The surface this nanobody covers is a patch of helices and adjoining loops, where small and hydrophobic residues lie among a few positively charged ones. It belongs to a STAS domain-containing protein from the FCB group of bacteria.

Target sequence: MYMAMNERMVNGVMVIELSGKFLNDPQVSDFVDRFSDLKESGAYKVVTDLGGVNYISSAGVGALVGGAKSLREDSGDLKLANLSERTENVLISRLGSVFNIFHTVDEAVNSF

Starting nanobody: EVQLVESGGGLVQAGGSLRLSCVASGITLAGNLNAWYRQPPGNERDWVATIVLGYIFYADSVKGRFTVSRDNAKNTLYLQMNSLEPEDTATYYCWDFDSEIWGQGTLVTVSS

Computed backbone of the complex, before any changes:
């Protein structure tokens, strides 16, 4: 039941593929740590692929919010792709326009 | 058993203030994504505000007048409503993302 993170570069955009359950610790802490490393290395354009995530908690959403705000300080962004309909509806309607959300990773990458 | 119980509603004159409370049991609210919604008479339920971790978001219609806060020691979410207008008349609901539980609502009536 571990969350896996896989990273790849697509046309200058870092794609972080998450799978499993994006719960509290250690999953959220692992994401935050890796995200911080990527930012330090200069990756300011990021897409998080949530297609393999079968559950996301409040802590997971909070980490994504924090990541997006952090990258925007450096003229980047953290964009989301492949959300379930339920999760997408919550993130769009309850957080306003905090996230830029796309159906597919390709759409999110091409939007940079 | 997870419960959210709103209180603090009542009749208030335009320009007045009320503070709503939402006491949680069966879950810990700290860090969670919680939201306030309202349902005006004869209308659909509208989003009012959201808190997740230390991030707070408001609907445009309430920005500057309403304030969300959370007292983790009391496991209670608050909505401070200032400069109330007749259009704020509604039943106010609190909501928890992780449990997907709504409270039963508390009625706020703003008279002109």
């Amino acid at each position: 039941m571990y969350m896996a993170m896989n990273e790849r570069m697509v046309n200058g955009v870092m794609v972080i593929e998450l799978s499993g359950k994006f719960l509290n610790d250690p999953q959220v802490s692992d994401f935050v740590d890796r995200f911080s490393d990527l930012k330090e290395s200069g990756a300011y354009k990021v897409v998080t692929d949530l297609g393999g995530v079968n559950y996301i908690s409040s802590a997971g959403v909070g980490a994504l919010v924090g990541g997006a705000k952090s990258l925007r300080e450096d003229s980047g962004d953290l964009k989301l792709a492949n959300l379930s309909e339920r999760t997408e509806n919550v993130l769009i309607s309850r957080l306003g326009s905090v996230f830029n959300i796309f159906h597919t990773v390709d759409e999110a990458v091409n939007s940079f | 058993e997870v419960q959210l119980v709103e209180s603090g509603g009542g009749l208030v004159q335009a320009g007045g203030s009320l503070r709503l409370s939402c006491v949680a049991s069966g879950i810990t609210l700290a860090g969670n994504l919680n939201a306030w919604y309202r349902q005006p008479p004869g209308n659909e339920r509208d989003w009012v505000a959201t808190i997740v971790l230390g991030y707070i978001f408001y609907a445009d219609s309430v920005k500057g007048r309403f304030t969300v806060s959370r007292d983790n020691a009391k496991n209670t979410l608050y909505l401070q409503m200032n400069s109330l207008e007749p259009e704020d008349t509604a039943t106010y609901y609190c909501w928890d993302f992780d449990s997907e539980i709504w409270g039963q609502g508390t009625l706020v009536t703003v008279s002109s």

Residues are numbered sequentially along each chain, without an antibody numbering scheme. All structures here are predicted, and every outcome comes from scoring the modelled interface, with no experiment to back it. Each trial is compared with the baseline, the best design up to that point.

## Trial 1: Position 97

Q: In the binder's CDR3, F97 lies against the target's I56, S57, S58, V61 and V90. What does F97L do?

A: Predicted affinity rises, and F97L enters the baseline. Leucine keeps the contact with target V90 but touches less overall, so the contacts alone do not explain the gain. A smaller, flexible hydrophobic side chain may fit here more comfortably than a rigid ring.

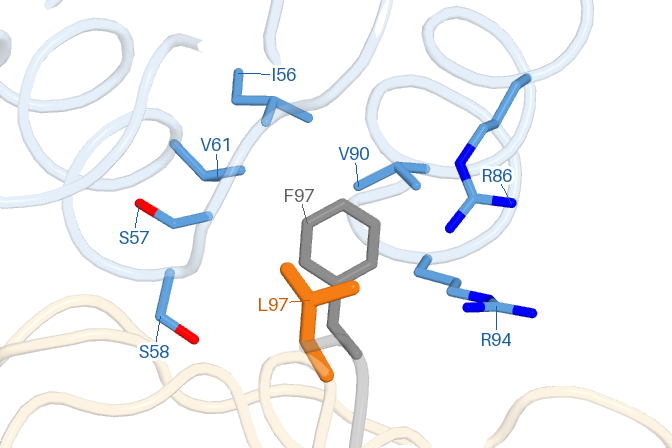
F97L near target I56, S57, S58, V61 and V90, with the old side chain in gray, the new one in orange and target residues in blue. The close-ups each come from a single predicted structure, whose polar contacts are dashed; some don't hold up in repeat predictions, and the text doesn't count them.

## Trial 2: Position 55

Q: The binder's Y55, in CDR2, rests on target V65, G66 and K69. How does Y55R fare?

A: The modelled interface deteriorates sharply, and the nanobody has no reliable placement. A flat ring suits the exposed helix surface at a glycine, whereas arginine probably covers it poorly and brings positive charge close to K69.

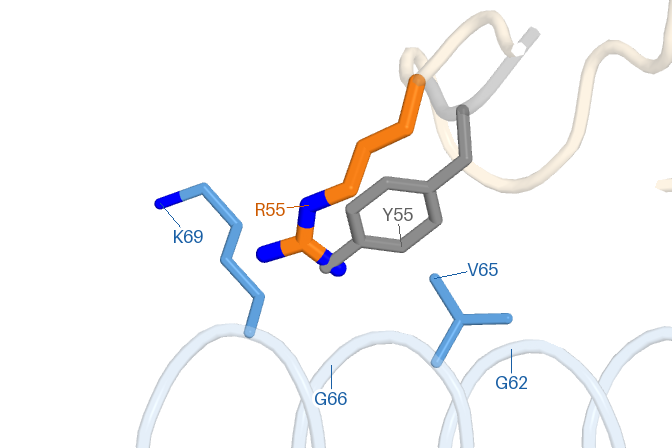
Y55R with target G62, V65, G66 and K69.

## Trial 3: Positions 32 and 34

Q: In CDR1, the binder's N32 only grazes target S58, and N34 has no consistent partner. What comes of N32R+N34M?

A: Predicted affinity is essentially unchanged, so the baseline stays. R32 still just brushes S58, and M34 finds no lasting contact. Neither side chain appears to do much at the interface.

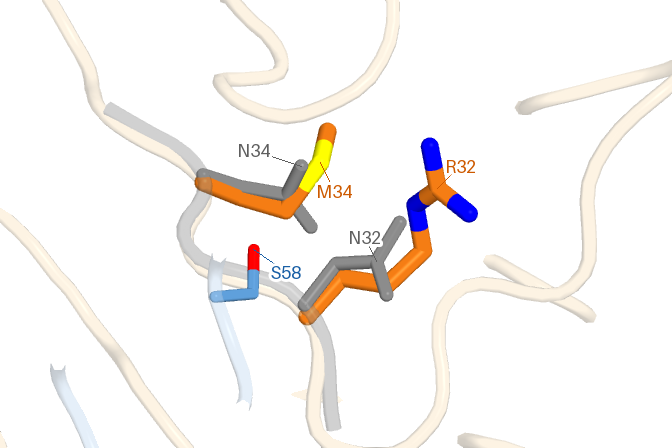
N32R+N34M with target S58.

## Trial 4: Positions 31 and 32

Q: Like N32, the binder's G31 sits at the fringe of target S58. What happens with G31N+N32R?

A: The variant is level with the baseline by the score and is set aside. Both new residues stay marginal. The binder's framework residue Y37 loses its hydrogen bond to target R94, at no evident cost.

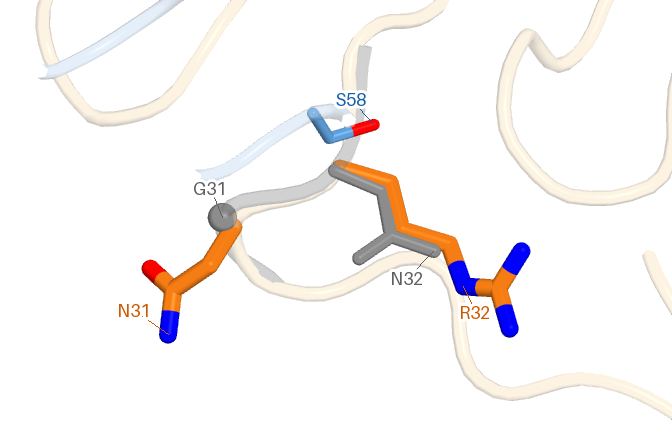
G31N+N32R with target S58.

## Trial 5: Position 32

Q: What does N32R do alone, replacing an asparagine that scarcely reaches target S58?

A: The modelled interface holds steady, and the baseline keeps N32. Arginine is longer and charged, but it makes the same faint contact and finds no acidic partner on the target.

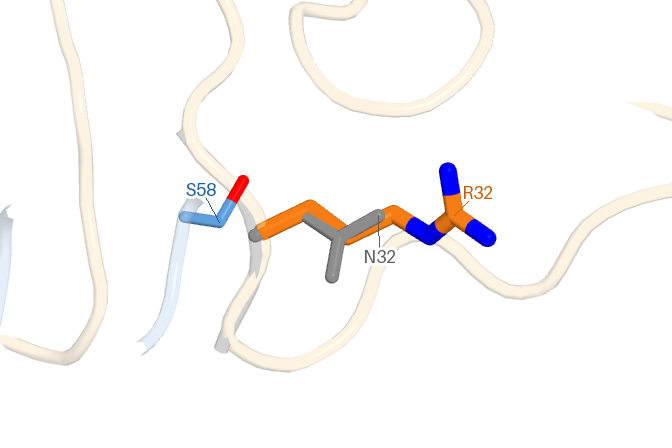
N32R with target S58.

## Trial 6: Positions 53 and 54

Q: In CDR2, the binder's L53 sits on target G62, while G54 has no regular contact. What is the effect of L53F+G54D?

A: The pair is expected to enhance affinity, and both substitutions join F97L in the baseline. F53 covers target A59 as well as G62, while D54 has no steady partner. These tiny target residues plausibly leave a shallow shelf that a ring can fill. Still, the substitutions arrive together, and an effect of D54 on the loop's shape cannot be excluded.

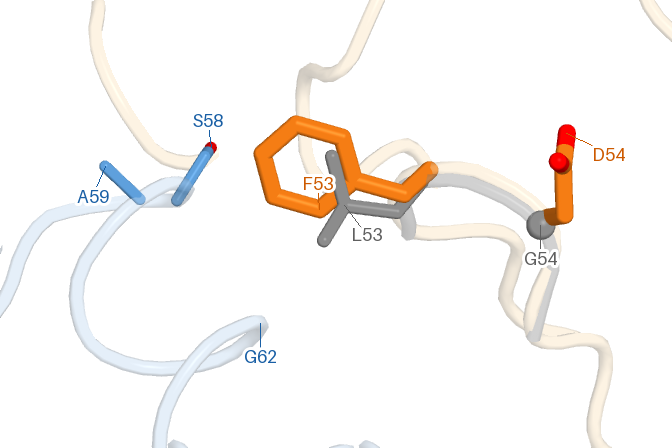
L53F+G54D with target S58, A59 and G62.

## Trial 7: Position 53

Q: The binder's F53 now spans target A59 and G62. Where does F53D lead?

A: Predicted affinity falls steeply. Aspartate loses A59 and hardly reaches G62. A short, charged side chain is costly to take out of water and offers little to a nonpolar shelf, which supports the idea that this spot needs hydrophobic cover.

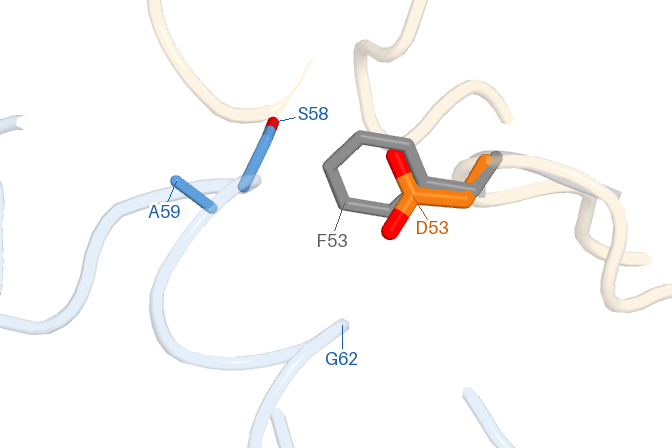
F53D with target S58, A59 and G62.

## Trial 8: Positions 50 and 100

Q: The binder's T50, in CDR2, hydrogen-bonds to the backbone of target R94 and touches L95. In CDR3, E100 forms a salt bridge with target R86. What does T50R+E100L bring?

A: This variant is far inferior by the score, and the model cannot settle on a binding pose. Arginine may crowd the threonine's site and repel R94, while leucine cannot form a salt bridge. Either could be responsible.

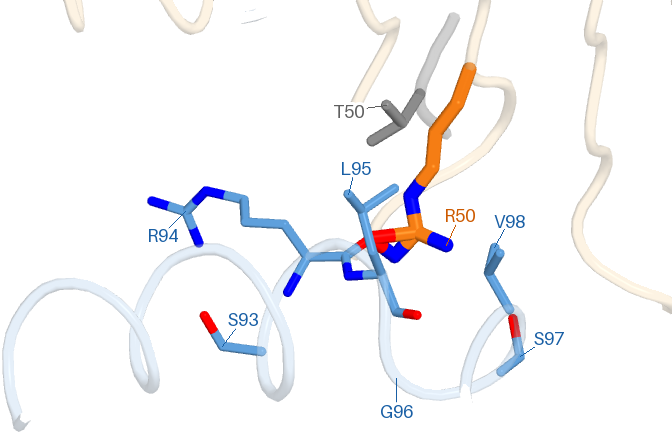
The T50R substitution with target S93, R94, L95, G96, S97 and V98.

## Trial 9: Position 32

Q: The binder's N32 still lies at the edge of target S58. How does N32R behave now that the baseline carries F53 and D54?

A: There is no appreciable shift in predicted affinity, and N32 stays. R32 only skims S58, so the altered CDR2 seems to give it no new role.

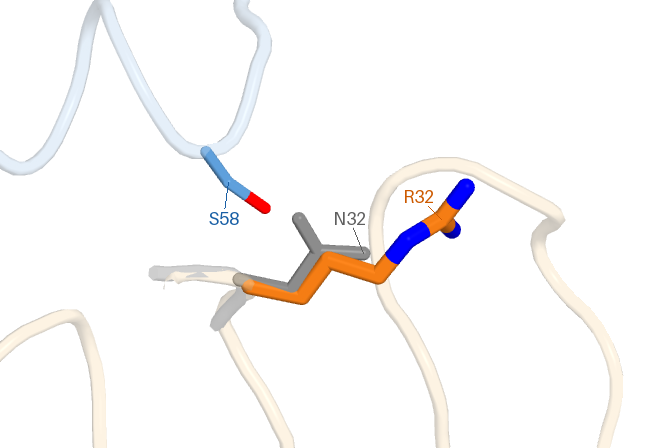
N32R beside target S58.

## Trial 10: Positions 30 and 32

Q: The binder's A30, in CDR1, has no stable target contact, and N32 lightly touches target S58. What about A30E+N32R?

A: By the score it ties with the baseline, and neither substitution is kept. E30 gains no partner and R32 remains peripheral. Both charges are probably left mostly in solvent.

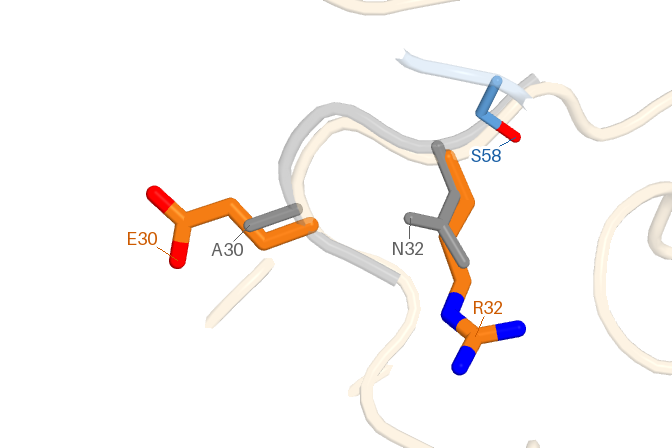
A30E+N32R with target S58.

## Trial 11: Position 31

Q: The binder's G31 makes only glancing contact with target S58. What does G31N do by itself?

A: Affinity is expected to stay about the same, and the baseline retains G31. Asparagine is just as marginal, which may be why it is tolerated. The binder's Y37 stops packing against target R94, without a noticeable penalty.

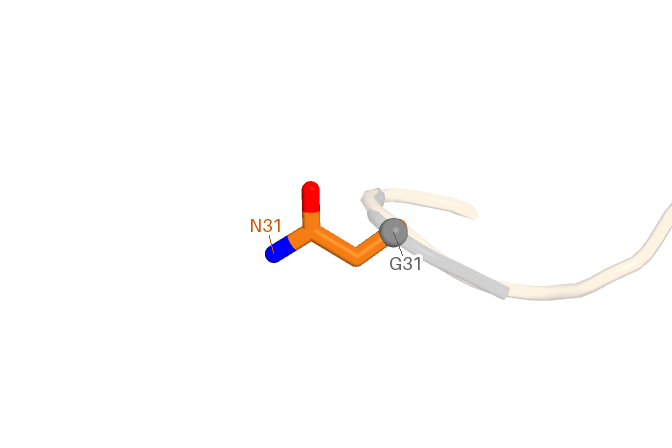
G31N, with no target residue near enough to be drawn.

## Trial 12: Positions 33 and 53

Q: In CDR1, the binder's L33 hydrogen-bonds through its backbone to target S58 and nestles against S58 and V61. F53 covers target A59 and G62. What follows from L33I+F53L?

A: The modelled interface deteriorates badly, leaving no dependable pose. Leucine at 53 was compatible with a pose in earlier designs, so suspicion falls on isoleucine, whose branch near the backbone could disturb the fit at S58. But those designs had G54, and L33I is not tested alone here.

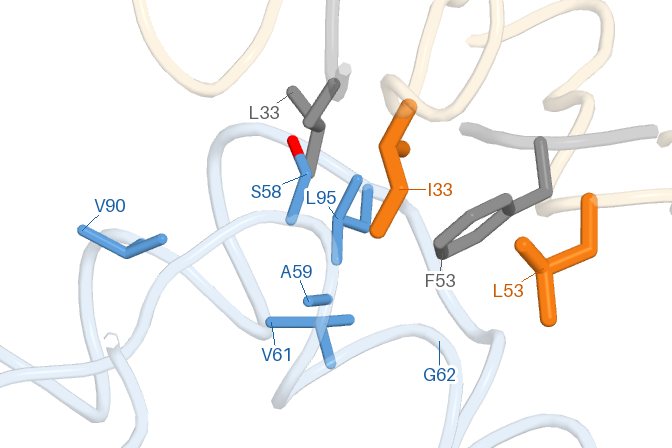
L33I+F53L with target S58, A59, V61, G62, V90 and L95.

## Trial 13: Positions 53 and 55

Q: The binder's F53 and Y55 together cover target A59, G62, V65, G66 and K69. How does F53A+Y55V turn out?

A: It is expected to reduce affinity greatly. A53 loses steady contact, and V55 keeps V65 and K69 but misses G66. In the binder's framework, W47 loses its hydrogen bond to the backbone of target R94, while Y37 gains one to that of S93. Both target glycines are left uncovered, suggesting that small hydrophobic side chains lack the reach, though each substitution's share is unknown.

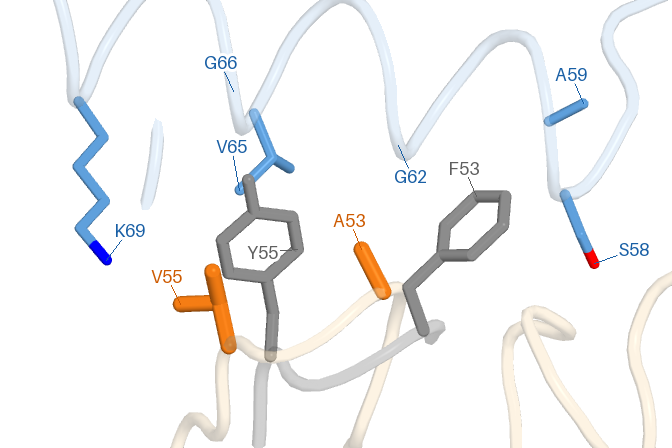
F53A+Y55V with target S58, A59, G62, V65, G66 and K69.

## Trial 14: Positions 31 and 52

Q: The binder's G31 brushes target S58, and V52 in CDR2 lightly touches S58 and G62. What results from G31Y+V52T?

A: Predicted affinity falls a long way. Y31 stays marginal, T52 has no consistent contact, and the binder's F53 comes off target A59 and G62. A more polar residue at 52 or a bulky one at 31 may shift CDR2. Residues that hardly touch the target can apparently matter by positioning their neighbors.

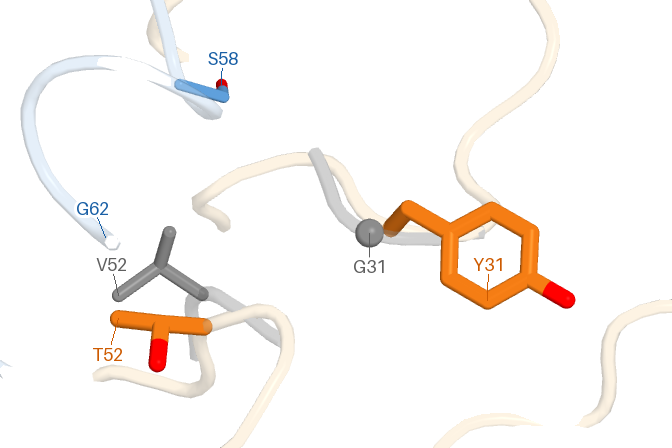
G31Y+V52T with target S58 and G62.

## Trial 15: Positions 31 and 98

Q: In CDR3, the binder's D98 sits against target S58 and hydrogen-bonds to both its backbone and its side chain. G31 grazes the same serine. What does G31Q+D98Y do?

A: The design is much inferior by the score, with no trustworthy placement on the target. D98Y is the likelier cause, since a bulky ring cannot mimic a compact carboxylate accepting hydrogen bonds at the start of a helix. G31Q may also contribute.

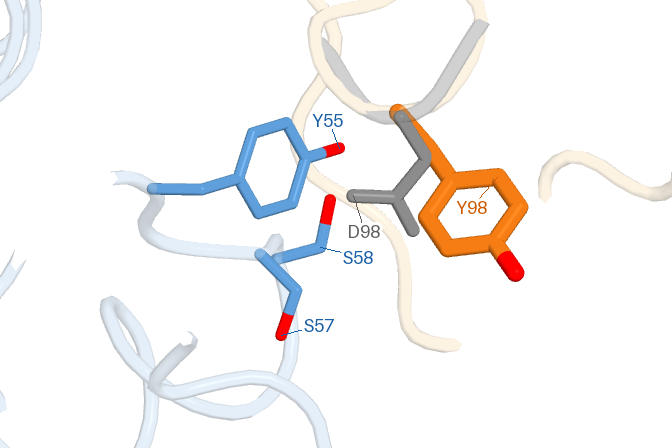
The D98Y substitution, overlaid on the earlier design's pose, with target Y55, S57 and S58.

## Trial 16: Position 57

Q: The binder's F57, in CDR2, contacts target V65, K69, L95 and V98. What is the effect of F57L?

A: A large fall in affinity is predicted. Of those partners, leucine keeps only V98. The binder's L33 picks up target L95, and Y37 trades its hydrogen bond to target R94 for bonds to the backbone of S93 and R94, but this does not compensate. The ring seems necessary to bridge the helical stretches bearing V65 and L95.

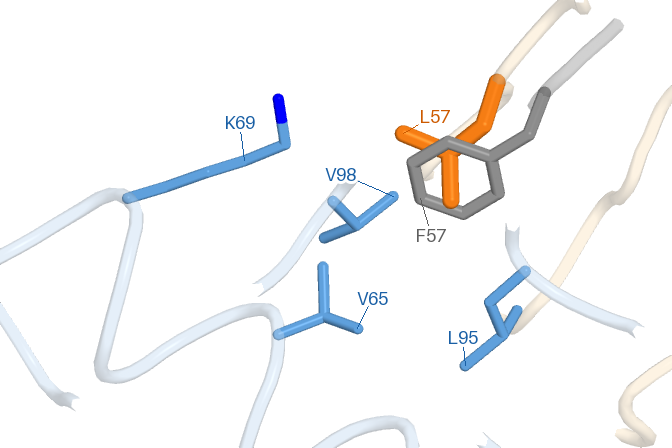
F57L with target V65, K69, L95 and V98.

## Trial 17: Position 98

Q: The binder's D98 both packs against and hydrogen-bonds to target S58. How does D98E compare?

A: The modelled interface deteriorates, and D98 stays. Glutamate preserves the hydrogen bonds but loses the close packing. The binder's V52 moves against S58, while L33 stops packing there and Y37 loses its contacts with target R94. The extra methylene probably nudges the nanobody out of position.

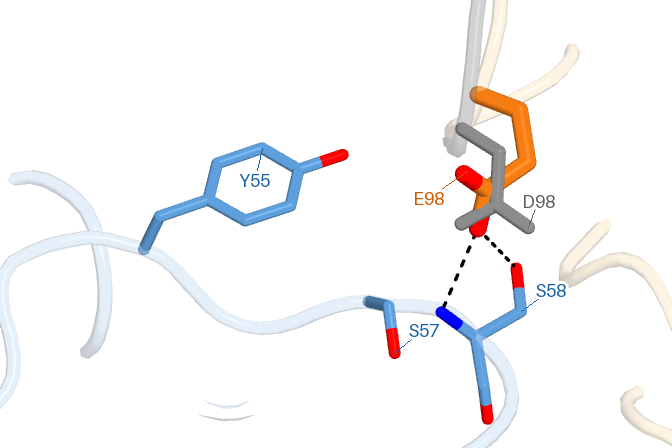
D98E with target Y55, S57 and S58.

## What this target wants

The best design carries L53F+G54D+F97L. It is far superior to the start by the score, although its predicted interface is only moderately confident.

Final nanobody: EVQLVESGGGLVQAGGSLRLSCVASGITLAGNLNAWYRQPPGNERDWVATIVFDYIFYADSVKGRFTVSRDNAKNTLYLQMNSLEPEDTATYYCWDLDSEIWGQGTLVTVSS

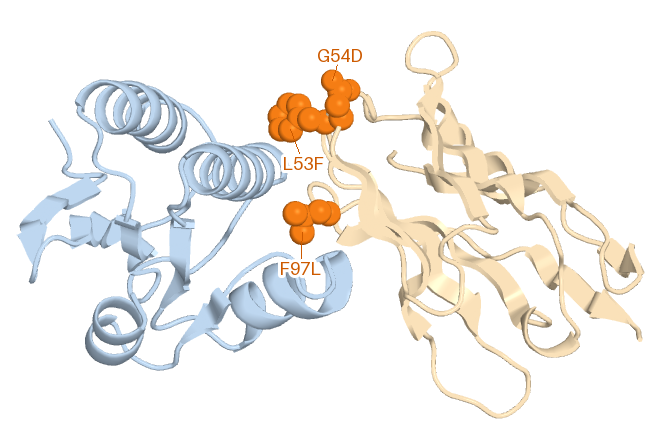
The final complex, with the target in pale blue, the binder in pale orange and the side chains that differ from the start as orange spheres.

The predictions favor a row of aromatic side chains in the binder's CDR2: F53 over target A59 and G62, Y55 over V65, G66 and K69, and F57 reaching from V65 across to L95 and V98. At binder position 97, beside target S57 and V90, they prefer leucine to phenylalanine. D54 comes along with F53, its own value unresolved.

Around target S58, the models favor a short acidic side chain at binder position 98 and support keeping L33 and V52, though those two are changed only in pairs. The binder's Y37, W47, T50 and W95 surround target R94, and E100 pairs with R86. None of these five is substituted alone, so their individual importance is uncertain.

The predictions argue against aspartate at binder position 53, arginine at 55, shrinking the CDR2 rings and lengthening D98. They offer little reward for the polar or charged substitutions tried at positions 30 to 32, where side chains scarcely reach the target.